The target is tellurite resistance protein TerB from Chamaesiphon.

Target sequence: MNMPKYDSIFNAEEYTDEPLNEAEGLASIVLIAALADNPQDLVAPDLFLDILADFDLYAEYSDEDLLSMVDSLTAIAADKGLGALFNAADEAIPDDLVPDAYAAAMLAKMNMDTGEIPANALVFLKELQSVLDIDDEEAAEVTAEVQKAFEQVEG

Starting minibinder sequence: SEEEEAVEELAEIIDEIIEIINEELDNDPDPSEEFLEIGIEIIEELREIVEELIEAGSSSHELLMRERIKLHRALRLLRFFKKQREKR

The two are predicted to dock like this:
Amino acid sequence: MNMPKYDSIFNAEEYTDEPLNEAEGLASIVLIAALADNPQDLVAPDLFLDILADFDLYAEYSDEDLLSMVDSLTAIAADKGLGALFNAADEAIPDDLVPDAYAAAMLAKMNMDTGEIPANALVFLKELQSVLDIDDEEAAEVTAEVQKAFEQVEG
Amino acid sequence: SEEEEAVEELAEIIDEIIEIINEELDNDPDPSEEFLEIGIEIIEELREIVEELIEAGSSSHELLMRERIKLHRALRLLRFFKKQREKR
């Protein structure tokens, strides 16, 4: 039996002692999506600012607040691993924000110039869908909303 | 210590309960509402116990944190099946 490609993230035993709030949880999913294939990479701050600004959860956050949050989450990932960060995010995200977390991950994987999601990114998103218990109908609805939002910005 | 042994026994019980739930959900595409409701109640009670032990500063902290993660995932899976049943 072959293990899923991202099993070390989504089925990790590692943990962090610091609980995350909802905003940190969703932002962590973006960070994990960005780093899943290359955990030692650095992620451009503009990516996080652009993605997170689309969600009402961050309406009261300044750019400085968002960057400070990303730095803190990046430090957790570097210290404990992406799996530990995922477990903390998973516990922090209430069921009603799970679709937003999936959407945010999709935006992190999307080529923002073309709106295309690479084939290898679909593997990550499928495994994320499974571990978050998102059925295919809901995943399709989220996908349609992300695509619609991209088309509306592309002008 | 007696406390460490009690937490280890608790963790074994939690693992067994989660395994039973996962096996039932794997084998039955249409679990009964009673099974799902009882499962949710049991997992929530176990999560409360684990969280209280973590807050109290148990010497078995690492084990309790791992069990809390497992309990959270079991709870979400049970709620997923309950949601699917209600769609019918």

All structures and binding changes described here were predicted by a computational model, not measured.

## R66K, I69V and K87F

The first mutant, R66K with I69V and K87F, was predicted to bind more loosely than the start, which remained the working design. On binder helix 3, Arg66 had grazed target Glu13, Ile69 had rested against Asn87, and Lys87 had formed a salt bridge with Asp135. The mutant could not be placed reliably, and no single edit could be blamed.

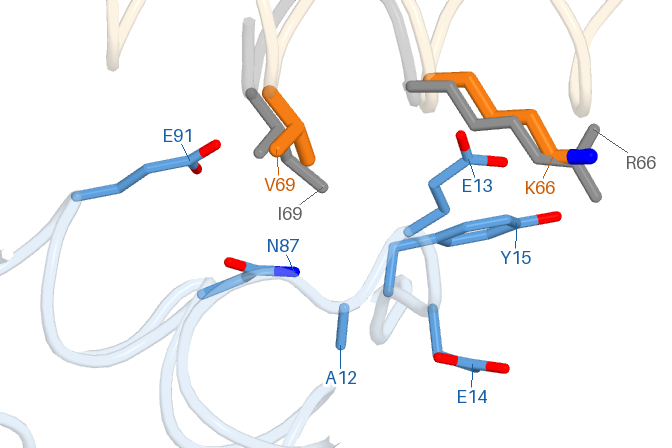
Edits I69V and R66K are shown with old side chains in gray, new ones in orange, and target residues including Glu13, Tyr15 and Asn87 in blue. Here and below, any dashes link polar atoms that lie close in one sampled model; only those that persist from model to model count as bonds in the text.

## I69H

One edit was made, I69H, and the predicted outcome was a decline. The histidine touched target Tyr15, Asn87 and Asp90 and hydrogen-bonded to Glu91, but binder His61 and Arg73 lost their hydrogen bonds to target Asp17 and Asn87. Accommodating the ring may have unsettled the surrounding interface.

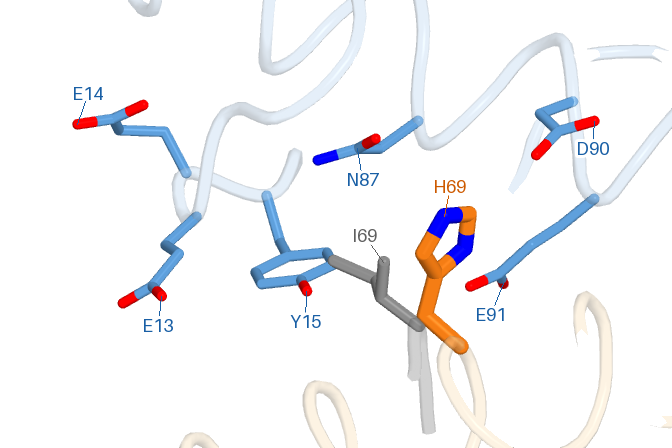
I69H is shown among target Tyr15, Asn87, Asp90 and Glu91.

## P31V, R73K and F80R

If tested, P31V with R73K and F80R would be expected to come out about level with the working design. Binder loop position 31 stayed off the interface. Lys73 kept arginine's hydrogen bond to the target Phe10 backbone but lost Asn87 and Asp90, while binder Arg80 gained a salt bridge to target Glu138. Gains and losses may have cancelled, and the edits were not kept.

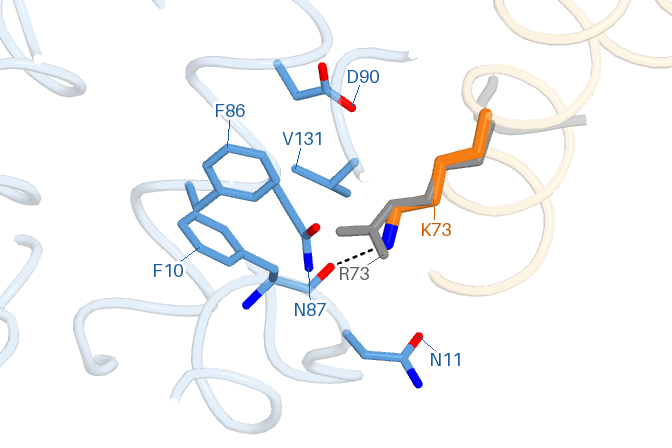
R73K appears beside target Phe10, Asn87 and Asp90.

## I69Q and K87A

The mutant carrying I69Q and K87A was modelled as a far looser binder. It put a polar amide where isoleucine had met target Asn87 and removed the charge that had paired with target Asp135. No dependable complex emerged to show which mattered more.

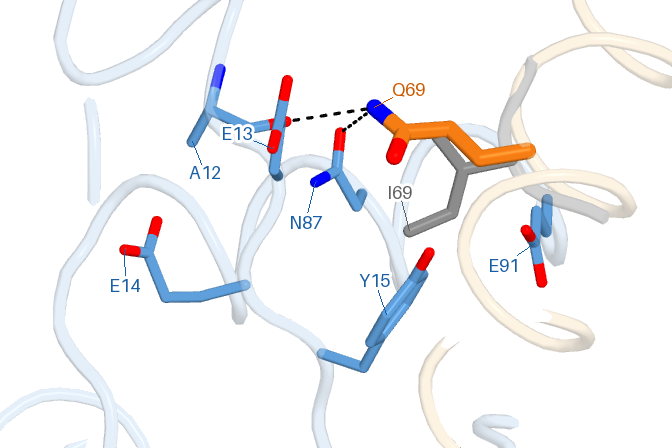
I69Q is drawn with target Tyr15, Asn87 and Glu91.

## L77Y

The edit L77Y brought a predicted improvement and entered the working design. Like leucine, this helix 3 tyrosine only brushed target Asp133. Its neighbour Arg76, however, traded target Val131 and Asp133 bonds for hydrogen bonds to the Asp90 and Ile93 backbones and a salt bridge with Asp95. The larger ring may have helped indirectly by repositioning the arginine.

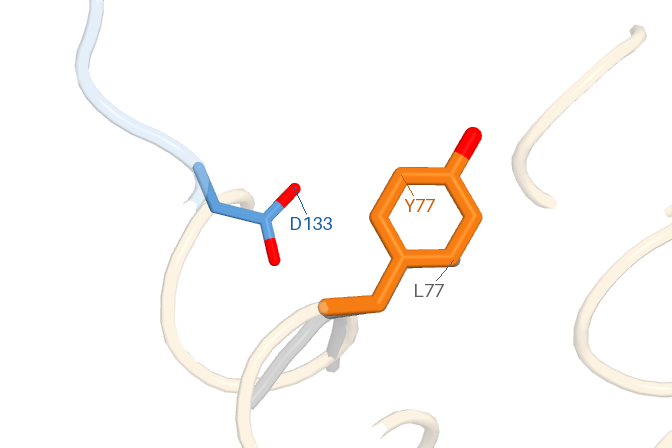
L77Y sits next to target Asp133.

## I69V

Tested alone, I69V would be expected to fall far behind the working design. Valine is just one carbon smaller than the isoleucine that lay against target Asn87, yet the model found no convincing way to dock the mutant. Together with the histidine result, this suggested a spot sensitive to both size and shape.

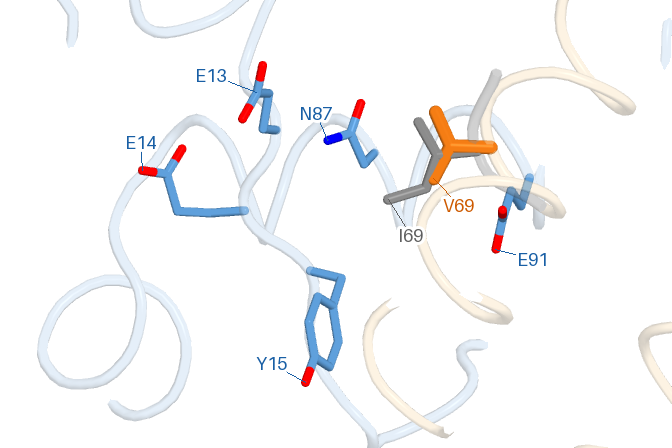
I69V is shown near target Tyr15, Asn87 and Glu91.

## E67K and F80H

With E67K and F80H, predicted binding was tighter, and both helix 3 edits were carried forward. His80 preserved phenylalanine's packing against target Asp133 and Asp135 and added a hydrogen bond to the Asp133 backbone, which a phenyl ring cannot offer. Binder Arg73 and Arg76 also regained salt bridges to target Asp90 and Asp133, respectively.

Binder position 67 made no lasting contact, though a positive charge might suit this acidic surface. Neither edit could be credited alone.

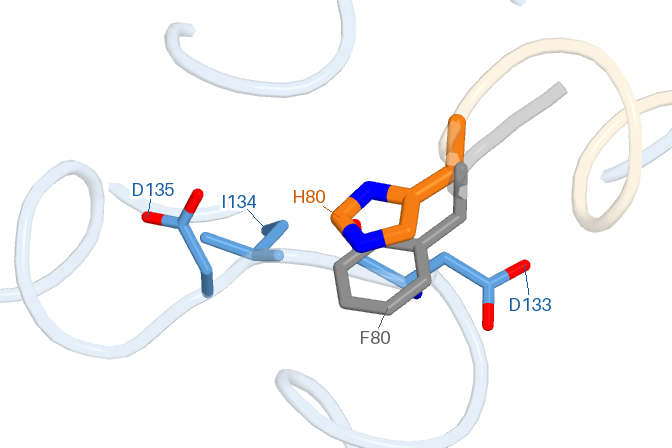
F80H appears with target Asp133, Ile134 and Asp135.

## E9K, L36I and Q84K

The binder next received E9K, L36I and Q84K. The computed outcome was an improvement, and all three joined the working design. Positions 9 and 36, on binder helices 1 and 2, did not engage the target, and Lys84 merely skimmed target Asp135 where glutamine had made a hydrogen bond. The contacts did not explain the gain, although added positive charge may have helped at long range.

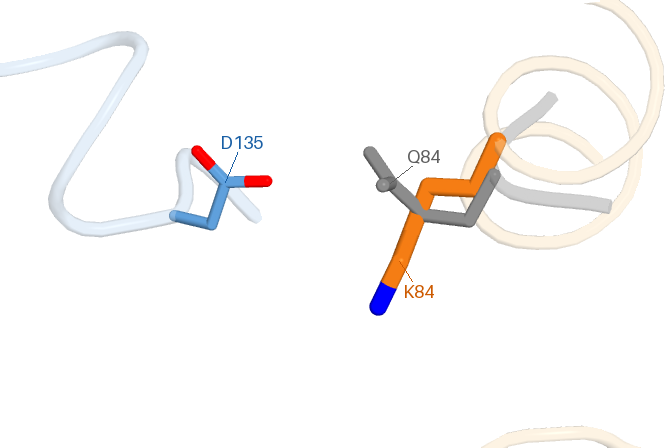
Q84K is drawn beside target Asp135.

## R68S

In a test, R68S would be expected to trail the working design by a wide margin. Serine still hydrogen-bonded to target Glu91, but arginine's salt bridge was gone. This part of helix 3 apparently needed a long, charged side chain opposite the carboxylate.

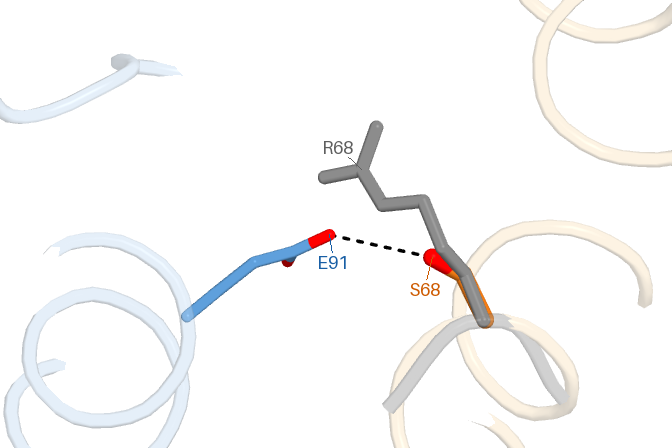
R68S is shown with target Glu91.

## R68N and R76Y

The mutant combining R68N and R76Y was predicted to bind far more loosely. Binder Arg68 had paired with target Glu91, and Arg76 with target Asp90 and Asp133. Neutralizing both plausibly removed important attraction, but the mutant's placement was too uncertain to trace new contacts.

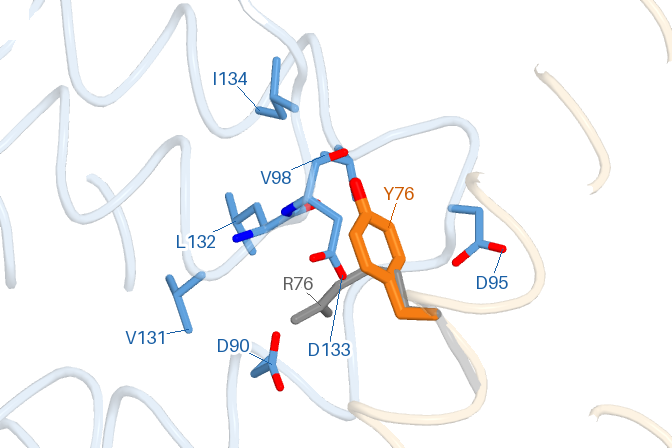
R76Y is overlaid on the earlier design's pose, near target Asp90, Val131, Leu132 and Asp133.

## E62F

A single edit, E62F, produced a steep decline in predicted binding. Phenylalanine lay against target Tyr15 from the early part of helix 3, just as glutamate had, so the contacts offered no explanation.

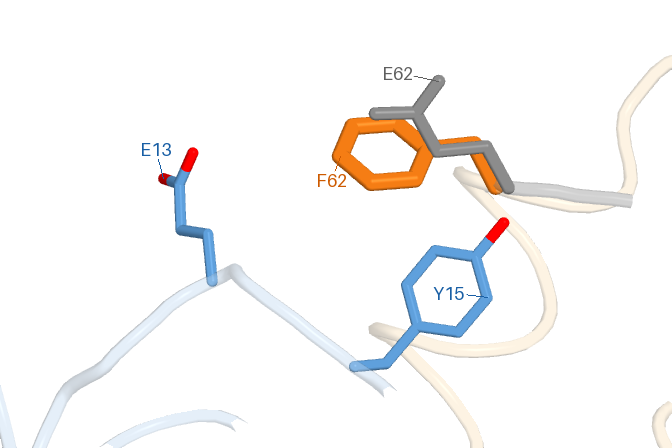
E62F appears alongside target Glu13 and Tyr15.

## R76H

If R76H were tested, it would be expected to finish far behind the working design. Histidine still touched target Leu132 and hydrogen-bonded to Asp133, but lost the salt bridges to Asp90 and Asp133 and the bond to the Val131 backbone. Shorter and mostly neutral, it probably could not span these acidic residues as arginine had.

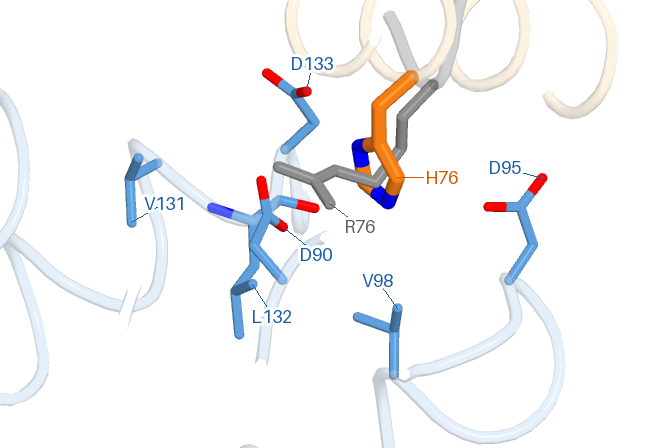
R76H is shown among target Asp90, Val131, Leu132 and Asp133.

## H72N

The H72N mutant was computed to be a much weaker binder. From the middle of helix 3, histidine had nestled against target Asp90 and Glu91 and hydrogen-bonded to the Asp90 backbone. Asparagine hardly reached either, and binder Arg73 lost its salt bridge to target Asp90. The ring may have supplied both packing and support for its neighbour.

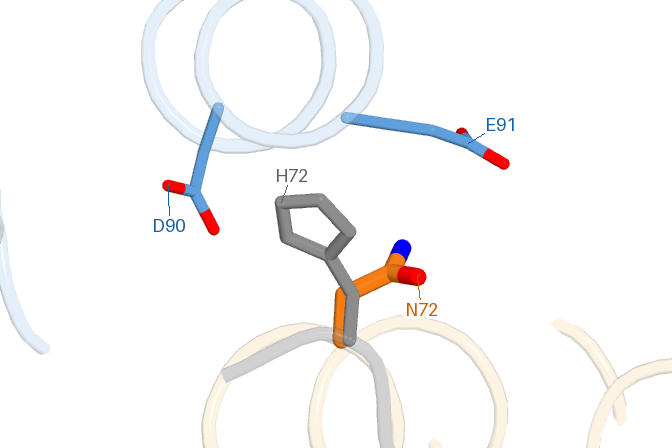
H72N is drawn with target Asp90 and Glu91.

## H61P and R66H

Two edits were made, H61P and R66H, and the predicted outcome was a large decline. Binder Pro61 gave up histidine's packing against target Tyr15 and its hydrogen bond to Asp17. Binder His66 still touched target Glu13, but without the salt bridge and backbone hydrogen bond that Arg66 had by then acquired. Either loss could have contributed, as could proline's poor fit in a helix.

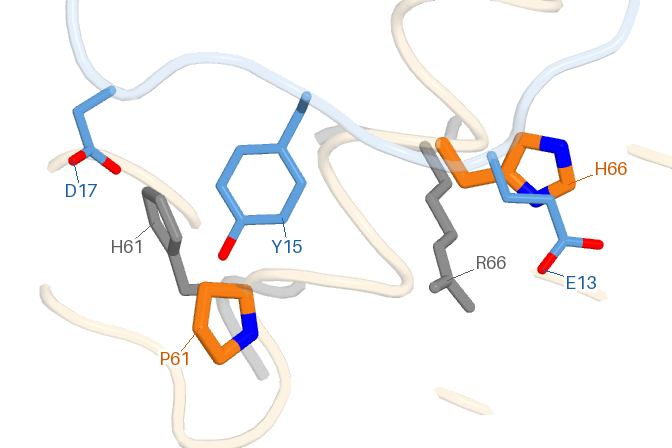
R66H and H61P appear with target Glu13, Tyr15 and Asp17.

## M65W, R68A and Y77K

Tested together, M65W, R68A and Y77K would be expected to land far below the working design. Binder Met65 and Tyr77 had leaned on target Tyr15 and Asp133, and no trustworthy arrangement was found for their replacements. Losing the salt bridge to target Glu91 was a plausible cause, given R68S, though bulky tryptophan or the missing tyrosine ring might also have hurt.

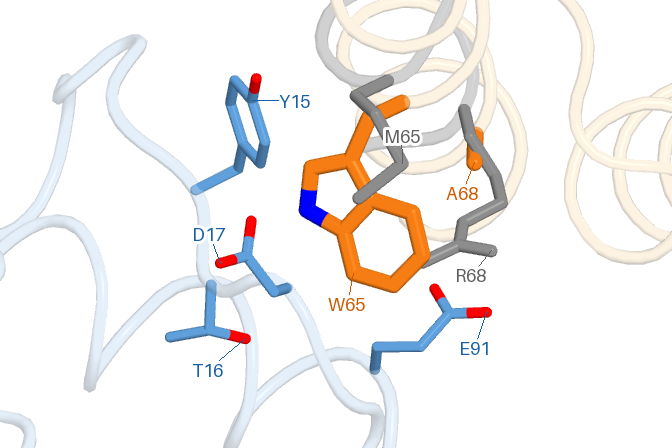
M65W and R68A are shown near target Tyr15, Asp17 and Glu91.

## I69S and R73F

With I69S and R73F, modelled binding was far looser. Serine offered little of isoleucine's bulk against target Asn87, and phenylalanine could not reproduce arginine's polar bonds to target Phe10, Asn87 and Asp90. These remained chemical inferences, since the model settled on no clear binding mode.

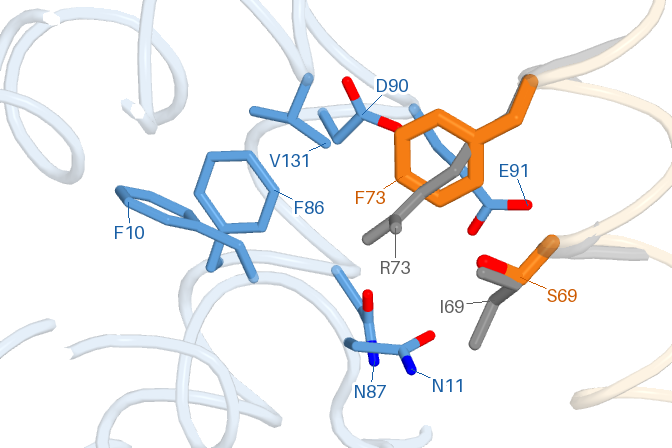
R73F and I69S are overlaid on the earlier design's pose, beside target Phe10, Asn87 and Asp90.

## E62P, R76P and K83R

The edits E62P, R76P and K83R led to a sharp predicted decline, with no reliable bound structure. K83R preserved the charge facing target Glu138, but the prolines replaced residues that had contacted target Tyr15, Asp90 and Asp133. Lacking a backbone amide hydrogen, they probably also disrupted helix 3.

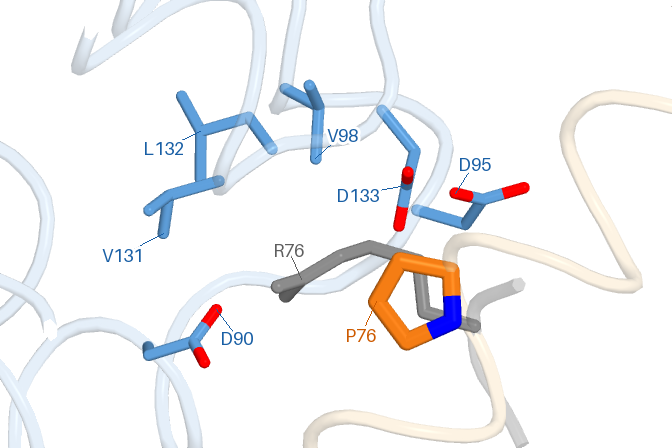
R76P is drawn among target Asp90, Val131, Leu132 and Asp133.

## The resulting design

The best design carried E9K, L36I, E67K, L77Y, F80H and Q84K. It was predicted to bind far better than the start, with a confidently modelled interface.

Final sequence: SEEEEAVEKLAEIIDEIIEIINEELDNDPDPSEEFIEIGIEIIEELREIVEELIEAGSSSHELLMRKRIKLHRALRYLRHFKKKREKR

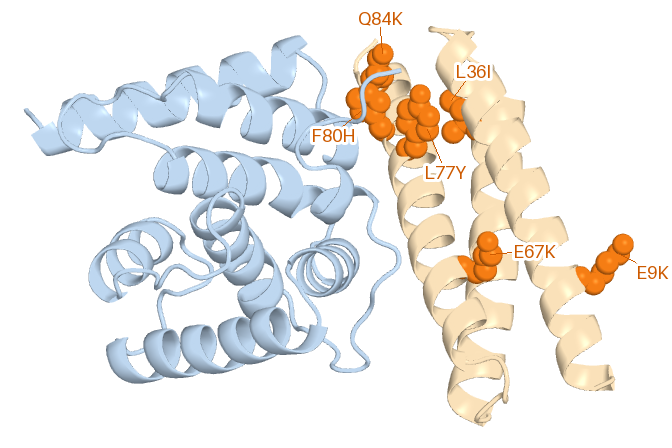
The final complex is shown with the target in pale blue, the binder in pale orange, and side chains that differ from the start as orange spheres.

The predictions favored an unbroken, positively charged helix laid across an acidic face of TerB. Binder Arg68 paired with target Glu91, and binder Arg76 with target Asp90 and Asp133. Shorter substitutes at either position fared badly even when they made a hydrogen bond. Binder Arg66, Arg73, Arg79 and Lys83 extended the pattern to target Glu13, Asp90, Asp95 and Glu138, respectively.

Between those charges, the model preferred isoleucine at binder position 69 against target Asn87, and histidine at 72 against target Asp90 and Glu91. Binder His61, Glu62 and Met65 covered target Tyr15, where phenylalanine was a poor replacement for the glutamate. Near target Asp133, polar rings were favored: tyrosine at binder position 77 and, with less direct evidence, histidine at 80.

The predicted gains came from keeping this core intact while editing its edge and, possibly, from adding positive charge elsewhere. The predictions argued against neutralizing binder Arg68 or Arg76, reshaping Ile69 or His72, and putting proline in the binding helix.